Interviewer: The starting design is a 68-residue minibinder against WtpC, the ATP-binding protein of a molybdate/tungstate importer.

The target sequence is: MADVTLDAVRKDYHDTTALNGVSLTVSDGEILGVLGPSGCGKTTTLRTVAGFETPTDGAVRFDGEDVTNVPPENRNVGLVFQEYALFDNMTVAENVAFGLKMRGVGKRERRNRAEELLEMLDIGEMGDRDPTTLSGGQQQRVGLARALAIEPNVLLLDEPMTGLDAQLKARLRTEIGALLAELDVTGLYVTHDQEEAMVMCDRVAVLNEGRVEQVGTPREIYESPANEFVSEFVALDAPDLPFVSW

The starting binder is: RKMTKKEIERMAKEYTEWKGIKNPEQIKKAIDRVVERVKEKYGGDVSNAEVDDVLEIAKEVVEEVKNE

Predicted structure:
Amino acid sequence: MADVTLDAVRKDYHDTTALNGVSLTVSDGEILGVLGPSGCGKTTTLRTVAGFETPTDGAVRFDGEDVTNVPPENRNVGLVFQEYALFDNMTVAENVAFGLKMRGVGKRERRNRAEELLEMLDIGEMGDRDPTTLSGGQQQRVGLARALAIEPNVLLLDEPMTGLDAQLKARLRTEIGALLAELDVTGLYVTHDQEEAMVMCDRVAVLNEGRVEQVGTPREIYESPANEFVSEFVALDAPDLPFVSW
Amino acid sequence: RKMTKKEIERMAKEYTEWKGIKNPEQIKKAIDRVVERVKEKYGGDVSNAEVDDVLEIAKEVVEEVKNE
Repeated sequence: MADVTLDAVRKDYHDTTALNGVSLTVSDGEILGVLGPSGCGKTTTLRTVAGFETPTDGAVRFDGEDVTNVPPENRNVGLVFQEYALFDNMTVAENVAFGLKMRGVGKRERRNRAEELLEMLDIGEMGDRDPTTLSGGQQQRVGLARALAIEPNVLLLDEPMTGLDAQLKARLRTEIGALLAELDVTGLYVTHDQEEAMVMCDRVAVLNEGRVEQVGTPREIYESPANEFVSEFVALDAPDLPFVSW
Repeated sequence: RKMTKKEIERMAKEYTEWKGIKNPEQIKKAIDRVVERVKEKYGGDVSNAEVDDVLEIAKEVVEEVKNE
């Protein structure tokens, strides 16, 4: 996959500034979590990397190449967005292959790729299934397979576990986190759930009012907050986090 | 299995955005036009729509909207 860089990214909407000089780097094979309060710029950051938003100022780079004005179709980004649920009128394999279909990949080739990914994700027997018959966890694995099918430069995850019950979330955090690490995925993981970010991500960026307050490992953010905002933010959800295994 | 109108609108929206159209008015125009043409192709009942037809129509509509 690719290194991803945001360089002093600003995004204005009419009379509001959603991003006010955001600089972030996601290294190849790294998952960077993005945390912050509602309206802090999390979703805008992710959409700007995807090419759905064009920054007002600054640049986005993949492997040092400026992609700031490149449309989404030419960025080769994998999307795991809550709003991009599976299509109920397609089989599981057809859902996984959909991005390849949009890119003009032939039926045999895209089916073979879909079956390979389903096998890798331990749902290989499910390719011909109706997605409505799958468990929530199985549907999540299909959504991940769909994002990976295009062999993306970066995986963009926007609140991917929202709407799942707590027991399922806890299991999927471990399973999906291990899988992303095994596949050496480069990713940007947007969530409002601190435990998700601290467990699944290599580093975390804490955003506030369109600015980066701190970037660091989960341990650094929790144990050595850079300022009062970060200290208070992590204190709001101070459960026992499993930092020992990091 | 048949596509619902909501699924057609979603597919049209996703394709339109993927092609780089960002203006909300243009996105809405593209979605509405895709739905209308699917409806015409299927005799007023979009519930019989197939994915390949919707994608083909979306490709045509996006090119038109870009030139407007």

How does it sit on the target?

Designer: All structures here are computed, and each substitution's effect is inferred from a model's assessment of the interface, not measured. The binder's first helix makes most of the contacts. Its R10, M11 and E14 lie against a patch formed by target Y84, A85, F87 and F98, while E17, W18, K19 and the loop residue K22 meet the area around target F52, E73 and M102. From the third helix, V51 and L55 touch target M90, F98 and K101, and D52 forms a salt bridge with that lysine. The binder's N-terminal loop rests on target N89.

Interviewer: What does K19I do in the first helix?

Designer: The mutant is predicted to bind far worse. Binder K19 lies against target E73 and forms a salt bridge with it. With isoleucine, the binder cannot be placed reliably, plausibly because that charge pairing is gone.

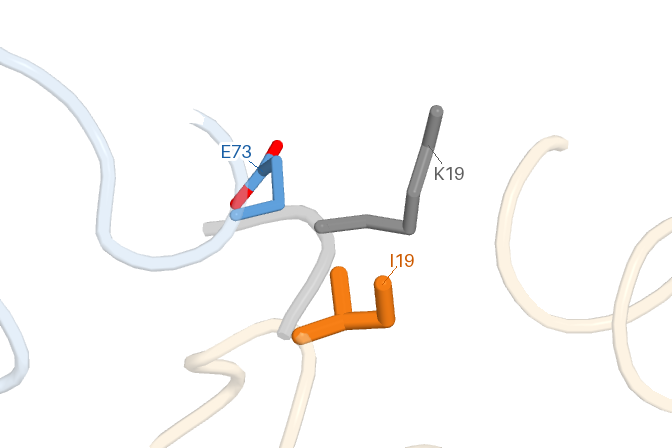
Binder K19I beside target E73, with the old side chain in gray, the new one in orange and target residues in blue. Each close-up shows one of several predicted models, with close polar atoms joined by dashes; a bond that most other predictions lack is treated as absent in the text.

Interviewer: And E17I, in the same helix?

Designer: The predicted effect is strongly negative. Binder E17 rests on target F52, a ring that isoleucine might seem to suit. However, the mutant has no dependable modelled position, and the original contact doesn't explain the loss.

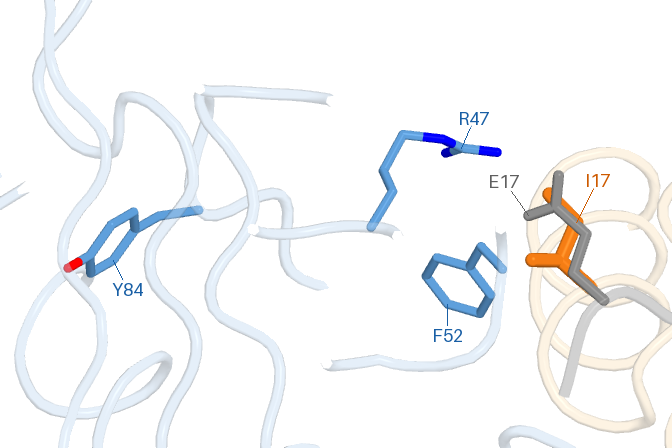
Binder E17I with target R47, F52 and Y84.

Interviewer: What about K22Y, in the loop after that helix?

Designer: It is predicted to be very harmful. Binder K22 lies along target F52 and E53 and hydrogen-bonds to T54. The mutant's placement is uncertain, so I can only infer that a rigid ring cannot reproduce the fit of a flexible chain with an amine tip.

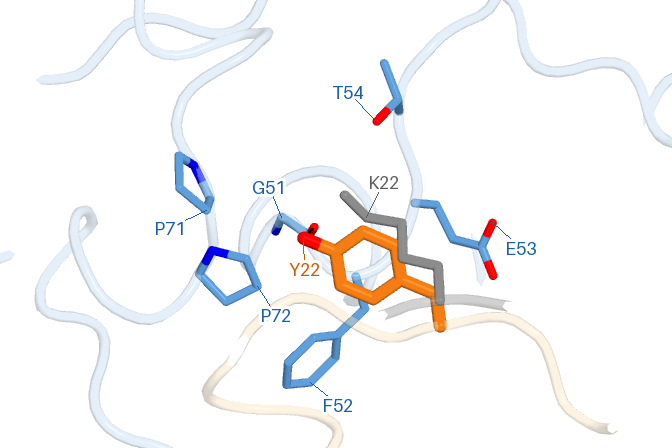
Binder K22Y with target F52, E53, T54 and nearby residues.

Interviewer: Back at position 19, how does K19N fare?

Designer: This mutant is also predicted to bind far worse, with no convincing arrangement of the complex. Asparagine is polar, but it is short and neutral, so it probably cannot replace the salt bridge to target E73.

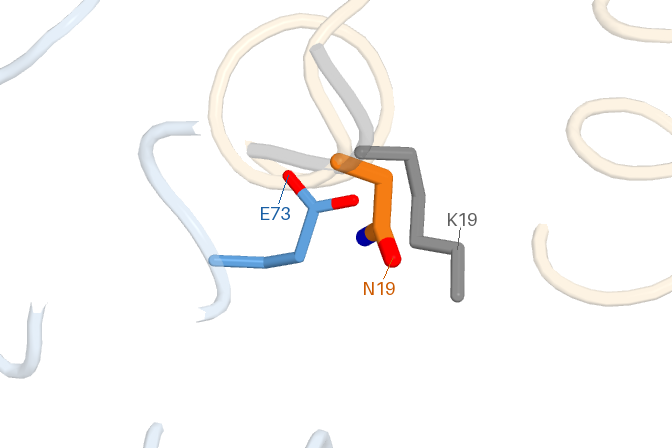
Binder K19N beside target E73.

Interviewer: And K19R?

Designer: Predicted binding is about the same. Arginine keeps both the packing and the salt bridge with target E73, and binder E7 picks up a contact with target N89. Taken with isoleucine and asparagine, this suggests that position 19 needs a long, positive side chain. With no gain, the lysine stays.

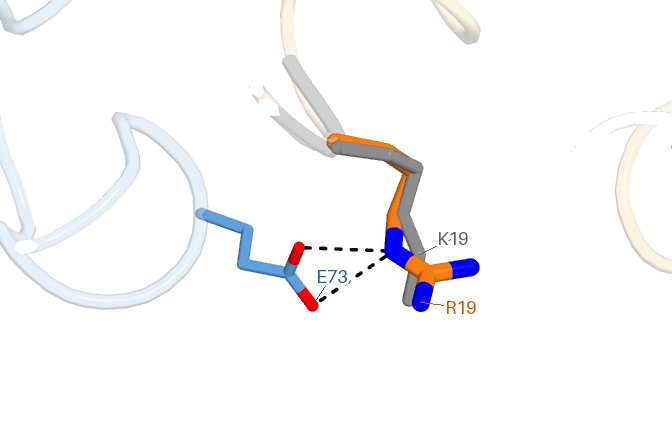
Binder K19R beside target E73.

Interviewer: What happens with R1N, at the N-terminus?

Designer: It is predicted to be harmless, though no help. Binder R1 touches target N89, whereas asparagine hydrogen-bonds to target E94. One contact may simply offset the other, and the substitution is not kept.

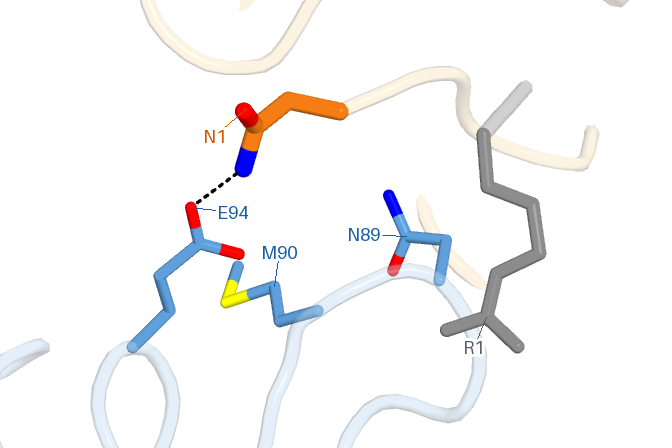
Binder R1N, with the old binder overlaid on the new pose, near target N89, M90 and E94.

Interviewer: How about W18K, in the first helix?

Designer: The predicted effect is large and negative. Binder W18 nestles against target P72, E73, M102 and R103, and its backbone hydrogen-bonds to that of E73. The lysine mutant yields no trustworthy pose. A narrow, charged chain presumably cannot cover the same surface as the broad ring.

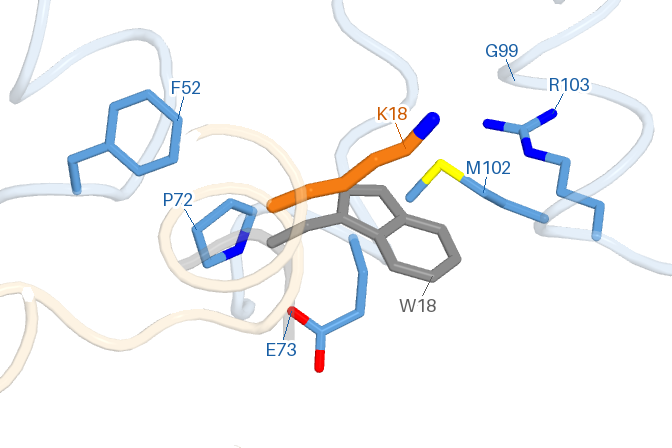
Binder W18K with target P72, E73, M102, R103 and nearby residues.

Interviewer: What does W18V do there?

Designer: It too is predicted to bind far worse. Valine keeps the backbone hydrogen bond and still touches target E73 and M102, but no longer reaches P72 or R103. Being hydrophobic is apparently not enough, and tryptophan's size seems to matter. The starting design remains the best design so far.

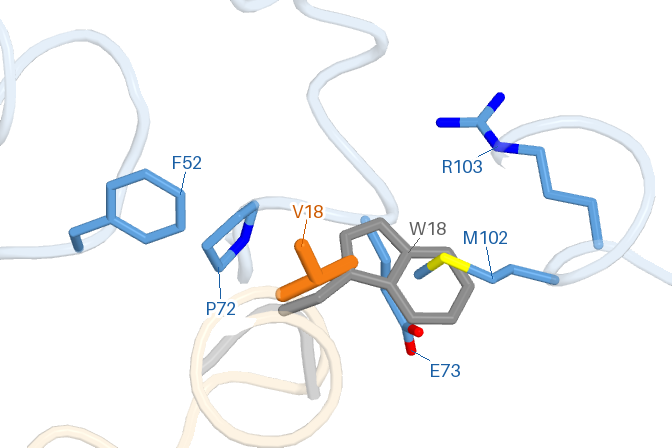
Binder W18V with target F52, P72, E73, M102 and R103.

Interviewer: And R10Q, earlier in that helix?

Designer: This mutant is predicted to bind better and becomes the best design so far. Binder R10 lies against target Y84, A85 and F87 and hydrogen-bonds to the A85 backbone, but its positive charge is close to target R146. Glutamine keeps the packing and the hydrogen bond without the charge, which probably relieves repulsion. Elsewhere, binder V51 gains contact with target K101, and binder W18 loses contact with target P72.

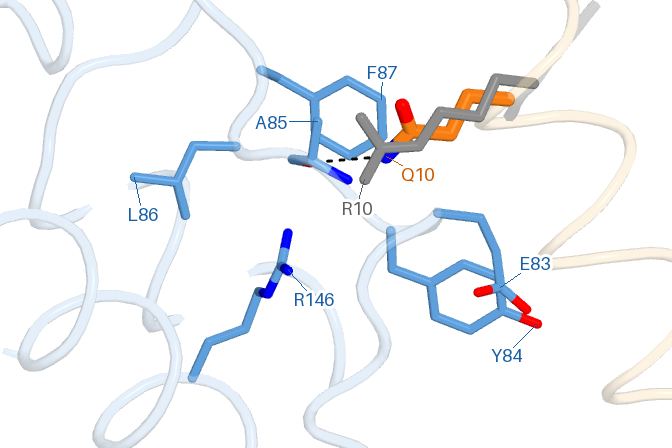
Binder R10Q with target Y84, A85, F87, R146 and nearby residues.

Interviewer: With Q10 in place, what is the effect of E17Q?

Designer: It is predicted to be helpful, and it is carried forward. In the R10Q design, binder E17 touches target F52, hydrogen-bonds to Y84 and forms a salt bridge with R47. Glutamine keeps the first two and gives up the salt bridge, while binder Q10 loses its packing against target A85. These contacts don't explain the gain, but they show that a modelled salt bridge can be dispensable.

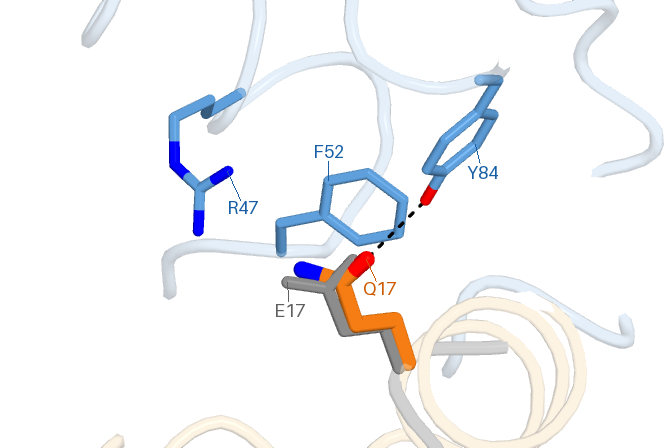
Binder E17Q with target R47, F52 and Y84.

Interviewer: What comes of Q10Y?

Designer: The mutant is predicted to bind far worse than the best design so far. Binder Q10 sits against target Y84 and F87 and hydrogen-bonds to the A85 backbone. With tyrosine, no reliable complex emerges. Its ring may be unable to fit while making the bond that both arginine and glutamine supply. Q10 stays.

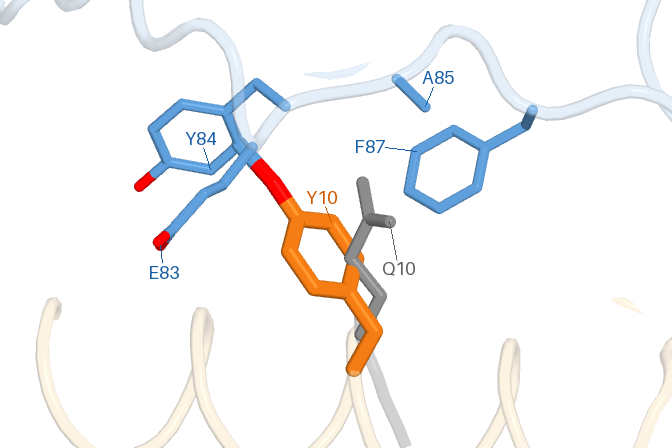
Binder Q10Y with target E83, Y84, A85 and F87.

Interviewer: And R1G, which removes a side chain entirely?

Designer: The predicted effect is neutral. In the best design so far, binder R1 only grazes target D88 and N89, and glycine does likewise. There seems to be little to lose, and R1 is left in place.

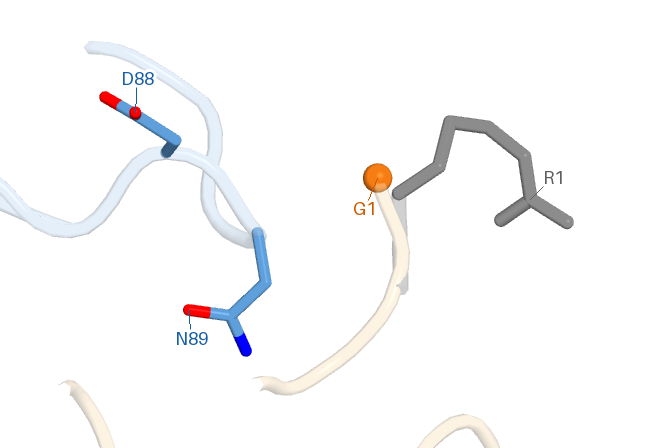
Binder R1G near target D88 and N89.

Interviewer: What about E7A, near the start of the first helix?

Designer: The predicted effect is positive, so E7A joins R10Q and E17Q. In the design carrying those two, binder E7 touches target F87 and N89 and hydrogen-bonds to the backbone of D88 and N89, but it also holds a negative charge near D88. Alanine merely brushes F87 and N89. Removing the repulsion plausibly outweighs the lost contacts. Binder R1 also gains a contact with target M90.

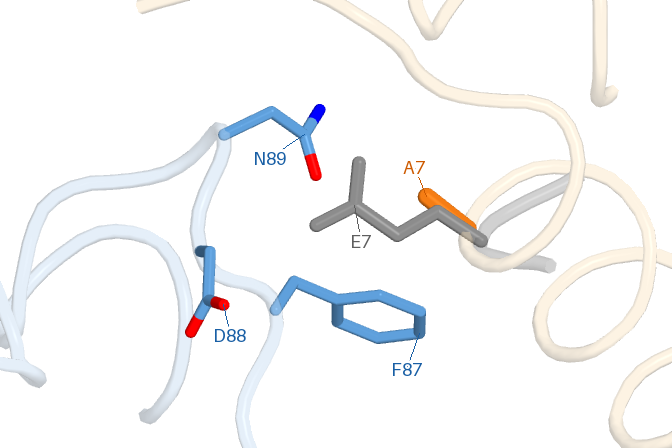
Binder E7A with target F87, D88 and N89.

Interviewer: How does Q17V compare with that design?

Designer: It is predicted to bind about as well, so Q17 stays. Valine still rests on target F52 but lacks the hydrogen bond to Y84, and binder R1 loses its contact with target M90. That hydrogen bond therefore looks optional. The contacts don't reveal why valine is tolerated when the similar isoleucine is not, although E17I is made in a different background, the starting design.

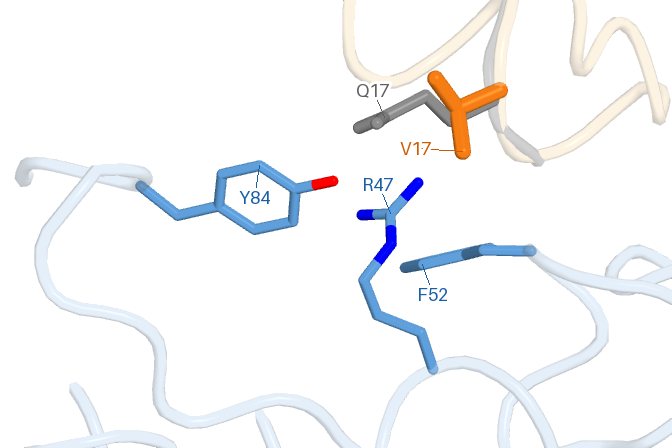
Binder Q17V with target R47, F52 and Y84.

Interviewer: And R1M?

Designer: Predicted binding hardly changes. Binder R1 now lies against target N89, M90 and T91. Methionine keeps those contacts and adds target D130, with no evident benefit, so it is not adopted.

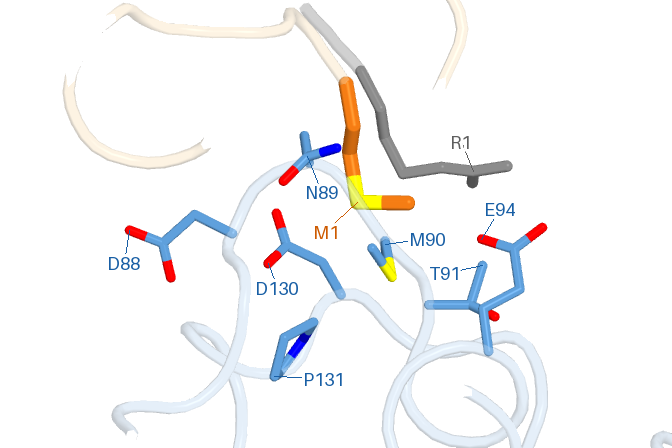
Binder R1M with target N89, M90, T91, D130 and nearby residues.

Interviewer: Which design is best overall?

Designer: The one carrying E7A, R10Q and E17Q. It is predicted to bind far better than the starting design, and its interface is modelled with confidence.

Its sequence is: RKMTKKAIEQMAKEYTQWKGIKNPEQIKKAIDRVVERVKEKYGGDVSNAEVDDVLEIAKEVVEEVKNE

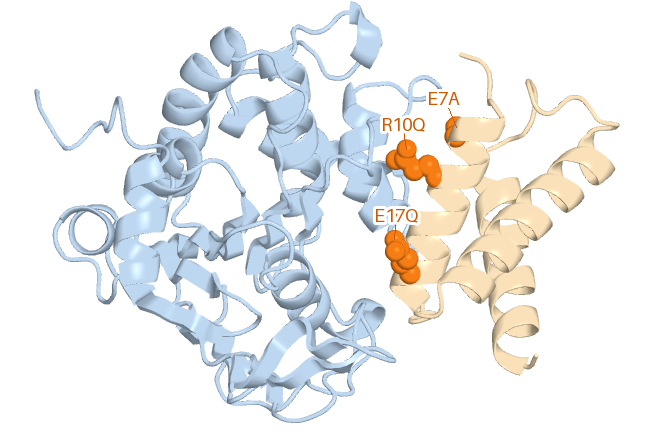
The whole final complex, with the target in pale blue, the binder in pale orange and the side chains from E7A, R10Q and E17Q as orange spheres.

Interviewer: So what does this target want from a binder?

Designer: The predictions favor a broad aromatic side chain at binder position 18, against target E73, M102 and R103, and lysine or arginine at 19 to pair with target E73. At 22 they favor lysine over tyrosine, reaching target F52 and T54. Binder M11, V51 and L55 cover the area around target F87, M90 and F98, while binder E14 meets target Y84 and binder D52 pairs with target K101, though no mutant tests these positions.

They also favor neutral side chains where the binder would otherwise face a like charge: alanine at 7, near target D88, and glutamine at 10, near target R146, where it preserves the hydrogen bond to the A85 backbone. At 17, beside target F52, glutamine is preferred to glutamate, and valine does about as well as glutamine in the improved design. Position 1 is tolerant.

The predictions argue against lysine or valine at 18, shorter neutral side chains at 19, tyrosine at 10 or 22 and, at least in the starting design, isoleucine at 17.